# Nanobody replacements against a Pseudomonas DUF3077 domain-containing protein

Target, the DUF3077 domain-containing protein from Pseudomonas: MNTLSQVFTQPSTFGQTTSGAPLYSVQAGLPLSEVLEQVAINLDNAAVLCAETVDADLQTGRSMNQIIAQLVEASRGLIDAALDGCNHPGHLLDEVL

Starting nanobody, numbered sequentially along the chain: QVQLVESGGGLVQAGGSLRLSCAASGFTSSLRTDRWYRQAPGKEREWVAAIIVGIGFTYYADSVKGRFTISRDNAKNTVYLQMNSLKPEDTAVYYCNVVEYYSIYDPIQYWGQGTQVTVSA

Structure prediction before any mutation:
């Protein structure tokens, strides 16, 4: 059994509506390994978008940059939720059982 | 080994449609951009369309916007170019191109052999 599979996310928000309310939330209870896989995918896609901006026209390049920013923001939210989970390990339920 | 196999070219009258396919195999990464290029006789090869595989973002050369659509079937690892409202100016050899990334500074490109598209007036 892998002890890293015992780390689960705590909730973390990112993004804002025009009124300043949180737009997105990372669900609690996601396994660390699944979060890390998604972050790696997001960052790889952001890197591909960065490479594609070199030859894009201005409007296309701006659209790509917006998607890059969204992927980076979501990745940070996922990492924050995982880090919070590391600081609040799943063993907090062991005192009941 | 990486292989790209194009198909779907042919002769079509102006205003007609064709769908090109490029079947890809041998890739080890999903971090790819699939592209179509074309080369008319006596001209330089020019970019036509691209799709970023992981997110499905598409973009096009101005000369084909609204007429051509790039898409892919992920299960078949096949990219398509639907060409509508074809013009004689679209006559060219069309090439499938795949860029595989390890980083933004380390791309590897692969090219197909091309498929002829001829649009008669």
């Amino acid at each position: 059994m892998n002890t890293l599979s015992q780390v689960f996310t705590q909730p973390s928000t990112f993004g804002q509506t025009t009124s300043g309310a949180p737009l997105y939330s990372v669900q609690a209870g996601l396994p660390l390994s699944e979060v890390l896989e998604q972050v790696a995918i997001n960052l790889d896609n952001a890197a591909v978008l960065c490479a594609e901006t070199v030859d894009a026209d201005l409007q296309t390049g701006r659209s790509m940059n917006q998607i890059i920013a969204q992927l980076v923001e979501a990745s940070r939210g996922l990492i924050d939720a995982a880090l919070d989970g590391c600081n609040h390990p799943g063993h907090l339920l062991d005192e009941v059982l | 080994q990486v292989q790209l196999v194009e198909s779907g070219g042919g002769l079509v009258q102006a205003g007609g449609s064709l769908r090109l396919s490029c079947a890809a195999s041998g890739f080890t990464s999903s971090l790819r951009t699939d592209r179509w290029y074309r080369q008319a006789p006596g001209k330089e090869r020019e970019w036509v369309a691209a799709i970023i595989v992981g997110i499905g973002f598409t973009y096009y050369a101005d000369s084909v916007k609204g007429r051509f659509t790039i898409s892919r079937d992920n299960a078949k690892n096949t990219v398509y170019l639907q060409m509508n409202s074809l013009k004689p100016e679209d006559t060219a050899v069309y090439y499938c191109n795949v860029v595989e990334y390890y980083s933004i500074y380390d791309p590897i490109q692969y090219w197909g052999q091309g498929t002829q598209v001829t649009v008669s007036a």

All structures and outcomes here are model predictions, so experiments could show different effects on binding.

## Around target Glu52 and its neighbors

The first mutant, L31I+I55Y+Y59H+Y101R, has lower predicted affinity than the starting nanobody, which remains the parent sequence. In the parent, binder Leu31 in CDR1 rests against target Asp44 and Val48, and Ile55 in CDR2 against target Asn45 and Leu49. Binder Tyr59 and Tyr101 both hydrogen-bond to target Glu52 while covering nearby nonpolar surface. The mutant cannot be placed reliably on the target, so its contacts are unknown. Losing both tyrosines may matter, but the four replacements cannot be separated.

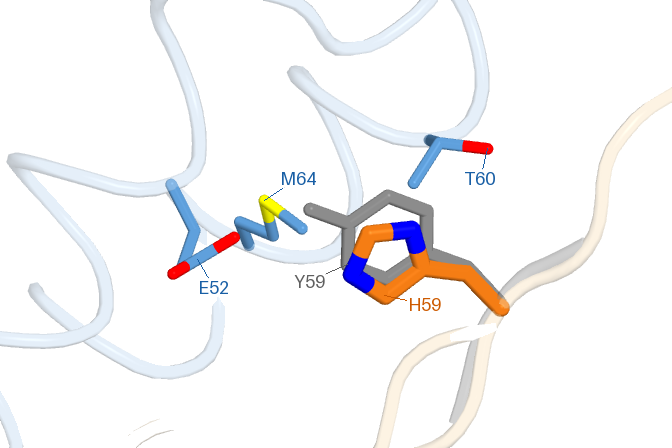
Y59H near target Glu52, Thr60 and Met64, with the mutant laid onto the parent's pose, the old side chain in gray, the new one in orange and target residues in blue. In every panel, a dashed line is a polar contact in that particular model; the discussion ignores those that don't recur across predictions.

T33W+R35T+F57Y+Y101A is predicted to be severely damaging and is dropped. The parent surrounds the carboxylate of target Glu52 with partners, including hydrogen bonds from binder Thr33 and Tyr101 and a salt bridge from Arg35. This mutant replaces all of those side chains and also adds a hydroxyl to Phe57. No dependable binding mode emerges. Stripping partners from an enclosed charge is a plausible cause, though the bulk of Trp33 could also interfere.

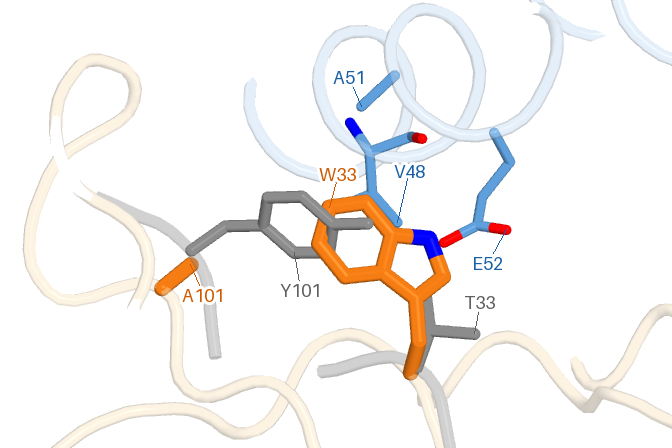
T33W and Y101A, laid onto the parent's pose, with target Val48, Ala51 and Glu52.

Y101A on its own gives far lower predicted affinity and is not kept. Binder Tyr101, in CDR3, lays its ring over target Val48 and Ala51 and offers its hydroxyl to Glu52. Alanine can provide neither the broad surface nor the hydrogen bond, and the model no longer settles on a pose. This isolates Tyr101 as important, without showing whether ring or hydroxyl matters more.

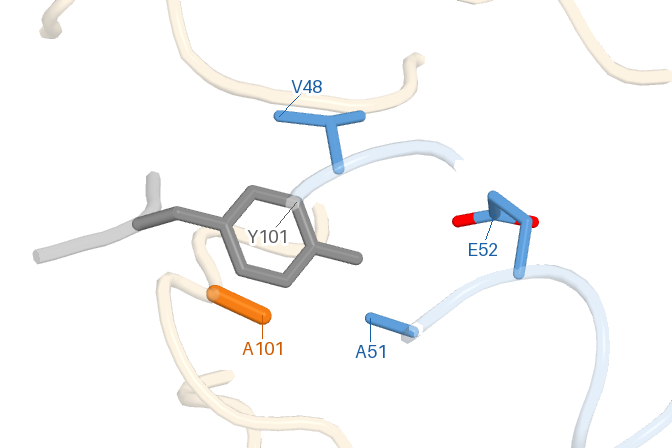
Y101A beside target Val48, Ala51 and Glu52.

The combination L31Y+T33E+F57W+Y59G underperforms badly in silico, leaving the parent sequence unchanged. Its placement is too uncertain to read contacts from. On the parent's geometry, binder Glu33 would put a negative charge where threonine hydrogen-bonds to target Glu52. Gly59 would give up the ring that covers target Thr60 and Met64. Either could be costly, but neither is tested alone.

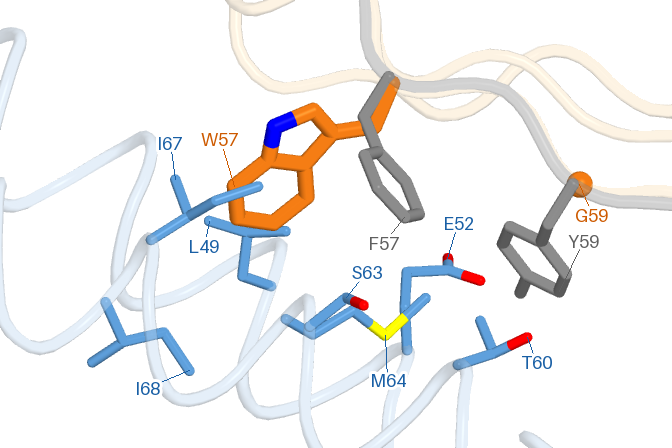
F57W and Y59G, laid onto the parent's pose, with target residues including Glu52, Thr60, Met64 and Ile67.

Predicted affinity is also much lower for L31Y+I52Y+I55V+Y59Q, which is set aside. Binder Ile52, in CDR2, normally fits against target Val48, Leu49 and Glu52. A tyrosine may be too large for that spot, and glutamine at binder position 59 lacks the broad face of a ring. These remain guesses, since the mutant yields no trustworthy complex.

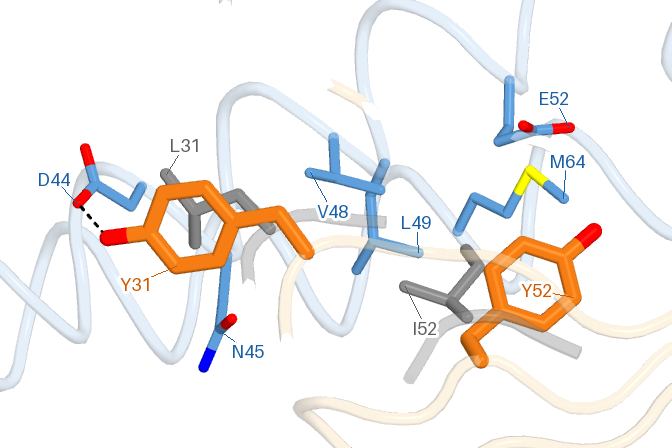
I52Y and L31Y with target residues including Asp44, Val48, Leu49 and Glu52.

## The aromatic residues of CDR2

F57W is predicted to be tolerated, with no clear gain, so Phe57 stays. The binder's phenylalanine lies along a target helix, touching Thr60, Ser63, Met64 and Ile67, and tryptophan touches the same residues. The patch seems to have room for a larger ring without rewarding it.

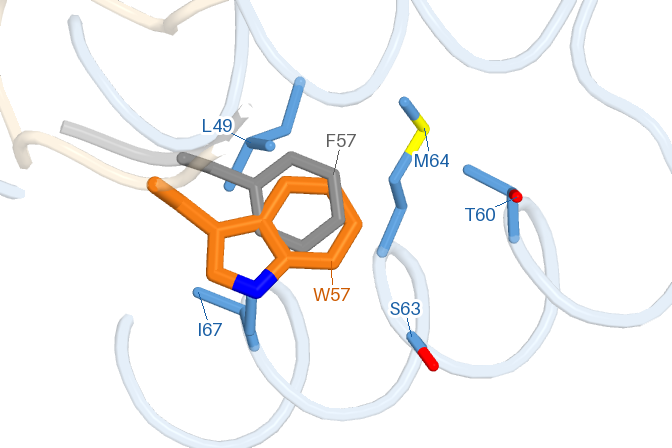
F57W against target Thr60, Ser63, Met64 and Ile67, with Leu49 also drawn.

The Y59W mutant outperforms the parent in silico and becomes the new parent sequence. Binder Tyr59 hydrogen-bonds to target Glu52 and contacts Thr60 and Met64. Tryptophan gives up the hydrogen bond but lies against all three residues. Its wider ring probably covers this surface better, while Glu52 retains other polar partners.

Elsewhere, binder Ile52 loses contact with Glu52, and framework Asp62 is no longer close to target Asp57. Easing that like-charge approach may contribute to the gain.

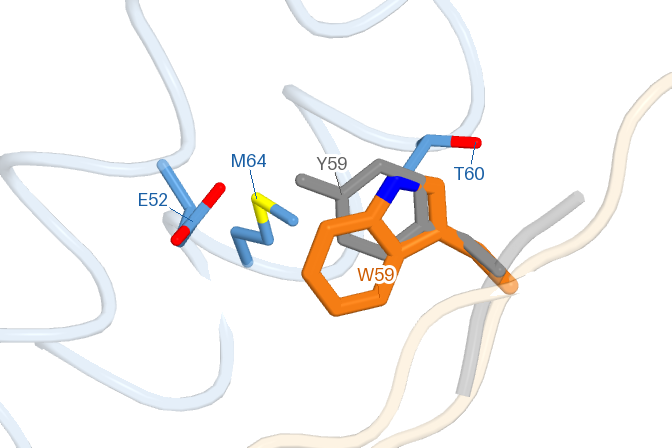
Y59W beside target Glu52, Thr60 and Met64.

## CDR3, CDR1 and the surface near target Asp44 and Asn45

P107G leaves predicted affinity about the same and is not adopted at this point. Neither proline nor glycine at this CDR3 position makes lasting contact with the target. Glycine should make the loop more flexible, and nearby binder Ile104 loses a contact with target Ala51, but at no apparent cost.

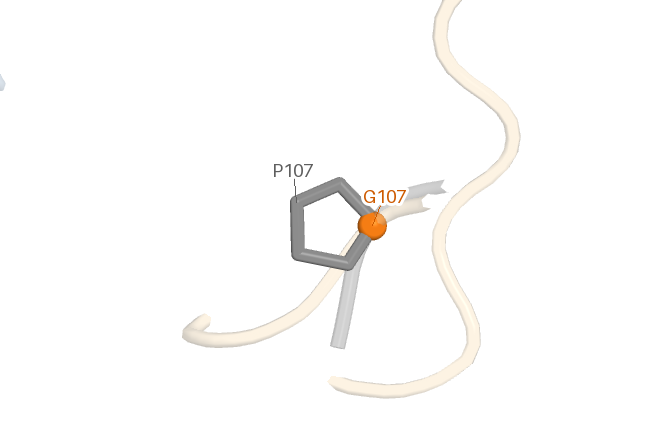
P107G, with no target residue close enough to be drawn.

L31N is predicted to be advantageous and joins Y59W in the parent sequence. Binder Leu31 touches target Asp44 and Val48, presenting a purely nonpolar side chain to a carboxylate. Asparagine is similar in size and stays against Asp44, now donating a hydrogen bond to it. The Val48 contact disappears, so a polar partner for the aspartate appears to be worth more than that bit of hydrophobic contact.

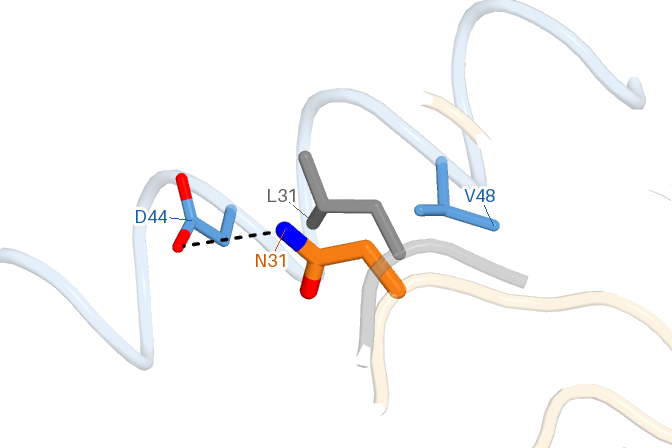
L31N next to target Asp44 and Val48.

Shortening a CDR3 side chain with I104A is predicted to be harmless, though it brings no gain and is not retained here. In the current parent, binder Ile104 leans on target Ala47 and Ala51, whereas alanine has no persistent contact. These interactions seem to add little, in contrast to those of Tyr101 in the same loop.

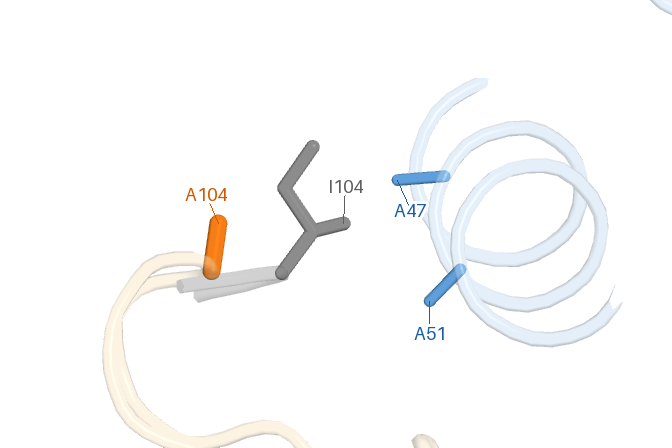
I104A near target Ala47 and Ala51.

With R32K+I55V+I104A+P107G, predicted affinity is higher, and all four replacements enter the parent sequence. Binder Val55 keeps the contacts of isoleucine with target Asn45 and Leu49. Lys32 in CDR1 grazes target Val48, where arginine had no regular contact. Ala104 only brushes target Ala47 and Ala51, and Gly107 stays away from the target. Binder Ile52 also regains contact with Glu52.

The trimmed side chains may let the loops seat more closely. I104A and P107G were each neutral alone, and R32K and I55V are never isolated, so the credit belongs to the combination.

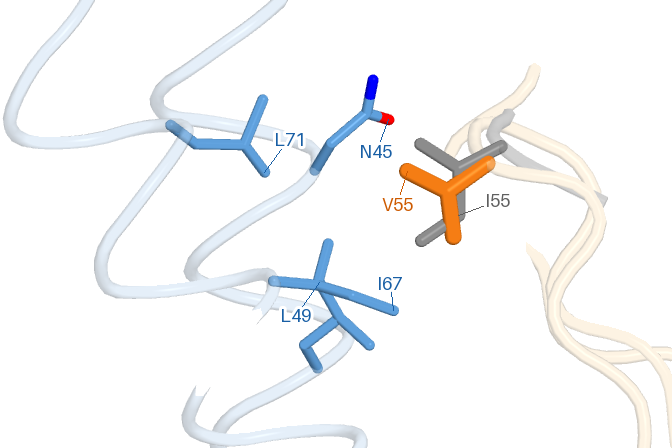
I55V with target Asn45, Leu49, Ile67 and Leu71.

## The CDR2 loop

G56S underperforms in silico, and the glycine is retained. Neither residue at binder position 56 engages the target consistently, so the contacts do not explain the loss. Glycine can adopt backbone angles that are unfavorable for serine, and the loop may need these to position the flanking Val55 and Phe57.

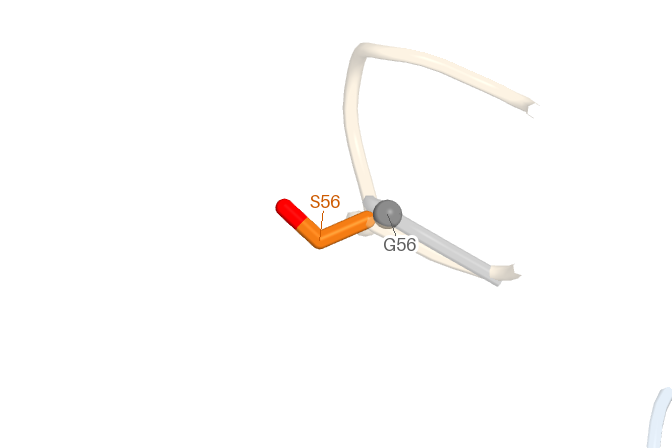
G56S, which has no target residue near enough to show.

The mutant I52V+G54S+F57Y+W59S is predicted to be highly damaging and goes no further. It shortens binder Ile52, which contacts target Leu49 and Glu52, and adds a side chain at Gly54, close to target Asn45. It also makes the ring at position 57 more polar and removes the tryptophan that covers target Glu52, Thr60 and Met64. The model finds no convincing pose. Lost nonpolar surface across CDR2 is a reasonable explanation, but no single replacement can be blamed.

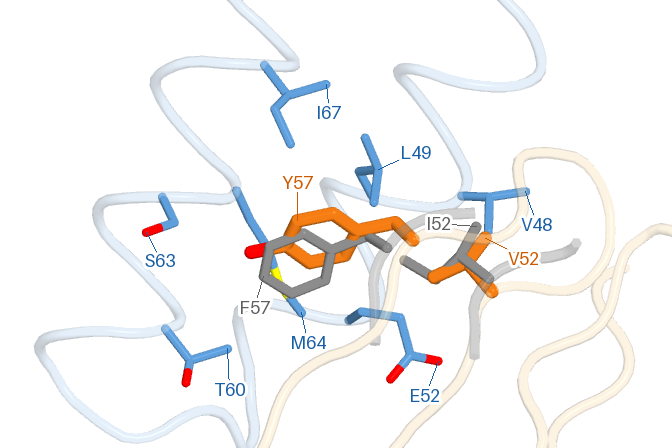
F57Y and I52V with target residues including Leu49, Glu52, Met64 and Ile67.

## The loops along the target helix from Asp44 to Val54

Predicted affinity is essentially unchanged by S30D, so the parent sequence keeps serine. This CDR1 position has no sustained contact with the target in either form. The added negative charge is presumably too far from the target's acidic residues to matter.

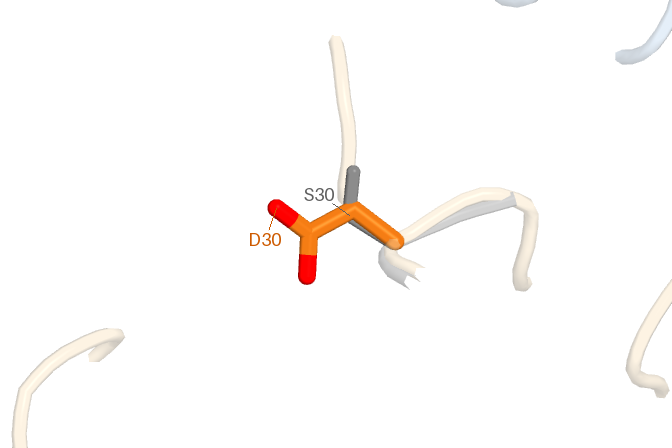
S30D, with no target residue within drawing range.

Y105F is predicted to be tolerated but no better than the parent, and it is not carried forward. Binder Tyr105 in CDR3 makes no stable contact, while phenylalanine settles against target Cys50, Ala51 and Val54. That nonpolar patch suits a ring without a hydroxyl, yet the new contacts bring no computed benefit, for reasons they do not reveal.

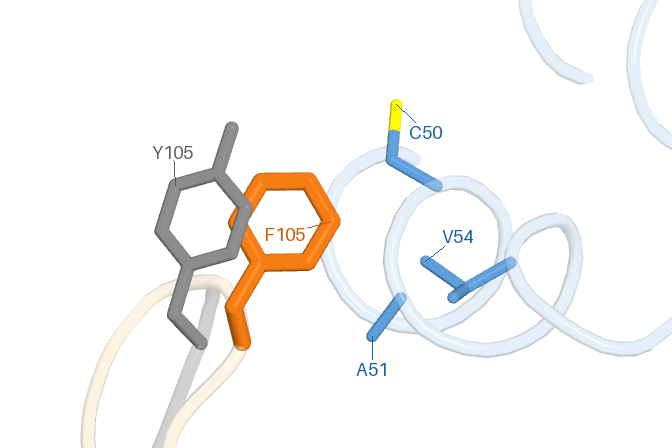
Y105F beside target Cys50, Ala51 and Val54.

N31R+K32L+R35K+Y101I is predicted to be harmful and is discarded. Binder Arg31 forms a salt bridge with target Asp44 in place of asparagine's hydrogen bond, and also reaches Val48. Leu32 skims Val48 as lysine did, and Lys35 preserves the salt bridge to target Glu52. Ile101 still covers target Val48 and Ala51 but cannot hydrogen-bond to Glu52, and binder Val55 loses contact with target Leu49.

The missing tyrosine is a plausible cause, given the Y101A result, although the other replacements may share responsibility. The new salt bridge is not enough to offset the losses.

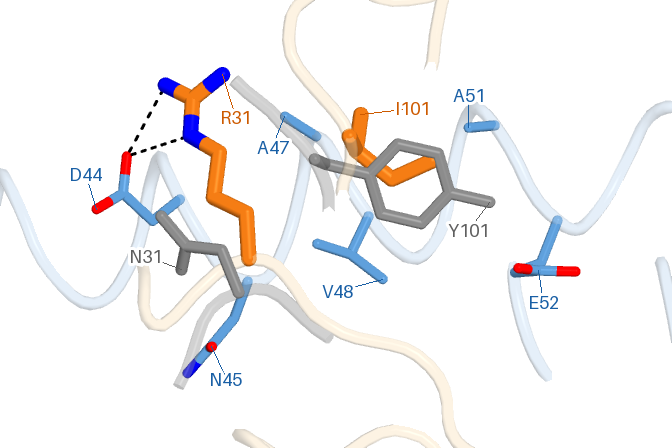
N31R and Y101I with target residues including Asp44, Val48, Ala51 and Glu52.

For K32F, predicted affinity is lower, and lysine stays. Both side chains at binder position 32 make only glancing contact with target Val48, and the mutant even adds a contact between binder Asn31 and Val48. The contacts therefore do not account for the result. Losing a positive charge near an acidic target surface, or altering the shape of CDR1, might be responsible.

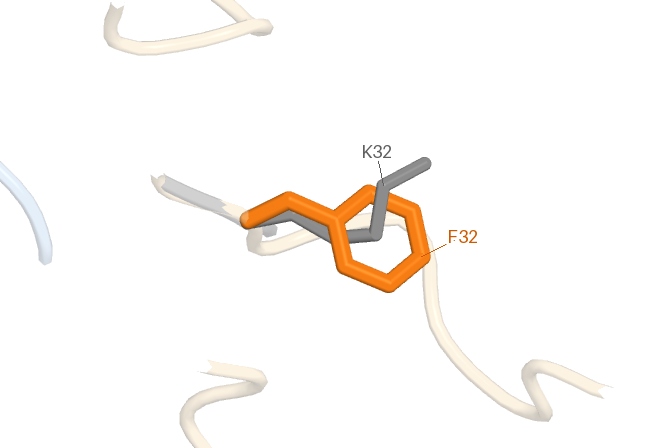
K32F, shown without target residues because none is close enough.

G54Y falls far below the parent sequence in silico and is not adopted. Binder Gly54 only just reaches target Asn45, and the much larger tyrosine does no more. Binder Asp62 again comes close to target Asp57, an unfavorable pairing of negative charges. As at position 56, replacing glycine may strain the CDR2 loop and shift how the nanobody sits.

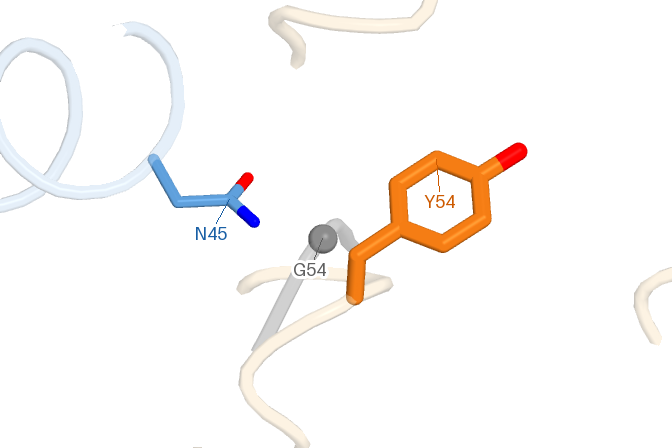
G54Y near target Asn45.

## The resulting interface

The best design overall carries L31N+R32K+I55V+Y59W+I104A+P107G. Its predicted affinity is far higher than that of the starting nanobody, and its interface is modelled with moderate confidence.

Final nanobody: QVQLVESGGGLVQAGGSLRLSCAASGFTSSNKTDRWYRQAPGKEREWVAAIIVGVGFTWYADSVKGRFTISRDNAKNTVYLQMNSLKPEDTAVYYCNVVEYYSAYDGIQYWGQGTQVTVSA

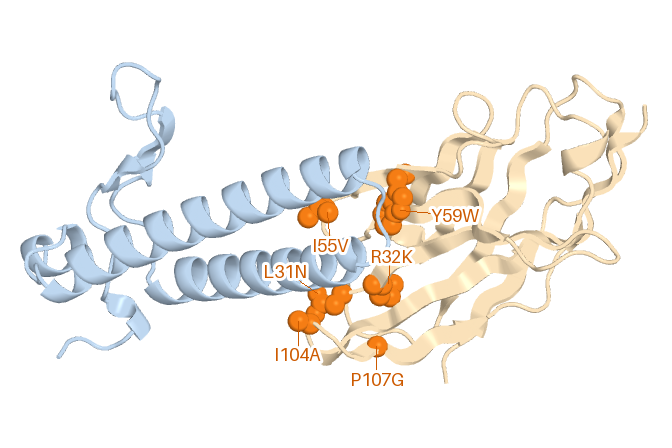
The whole final complex, with the target in pale blue, the binder in pale orange and side chains that differ from the start as orange spheres.

The predictions favor a binder that surrounds target Glu52 with polar partners and covers the helical surface on either side. Binder Thr33 and Tyr101 provide hydrogen bonds and Arg35 a salt bridge. Tyr101, whose ring also covers target Val48 and Ala51, has the most direct support, while Thr33 and Arg35 are only changed in combinations. At target Asp44, a compact hydrogen-bond donor, binder Asn31, is preferred to leucine.

In CDR2, the models favor aromatic rings over the target patch from Thr60 to Ile67: tryptophan at binder position 59, and phenylalanine or tryptophan at 57. Branched aliphatic side chains at binder positions 52 and 55 cover target Leu49. Positions 30, 104, 105 and 107 accept the replacements tried with little predicted effect.

The predictions argue against removing Tyr101, replacing Gly54 or Gly56, or exchanging Lys32 for phenylalanine. More tentatively, they disfavor taking polar partners away from target Glu52 wholesale, or bringing acidic binder residues close to target Glu52 or Asp57.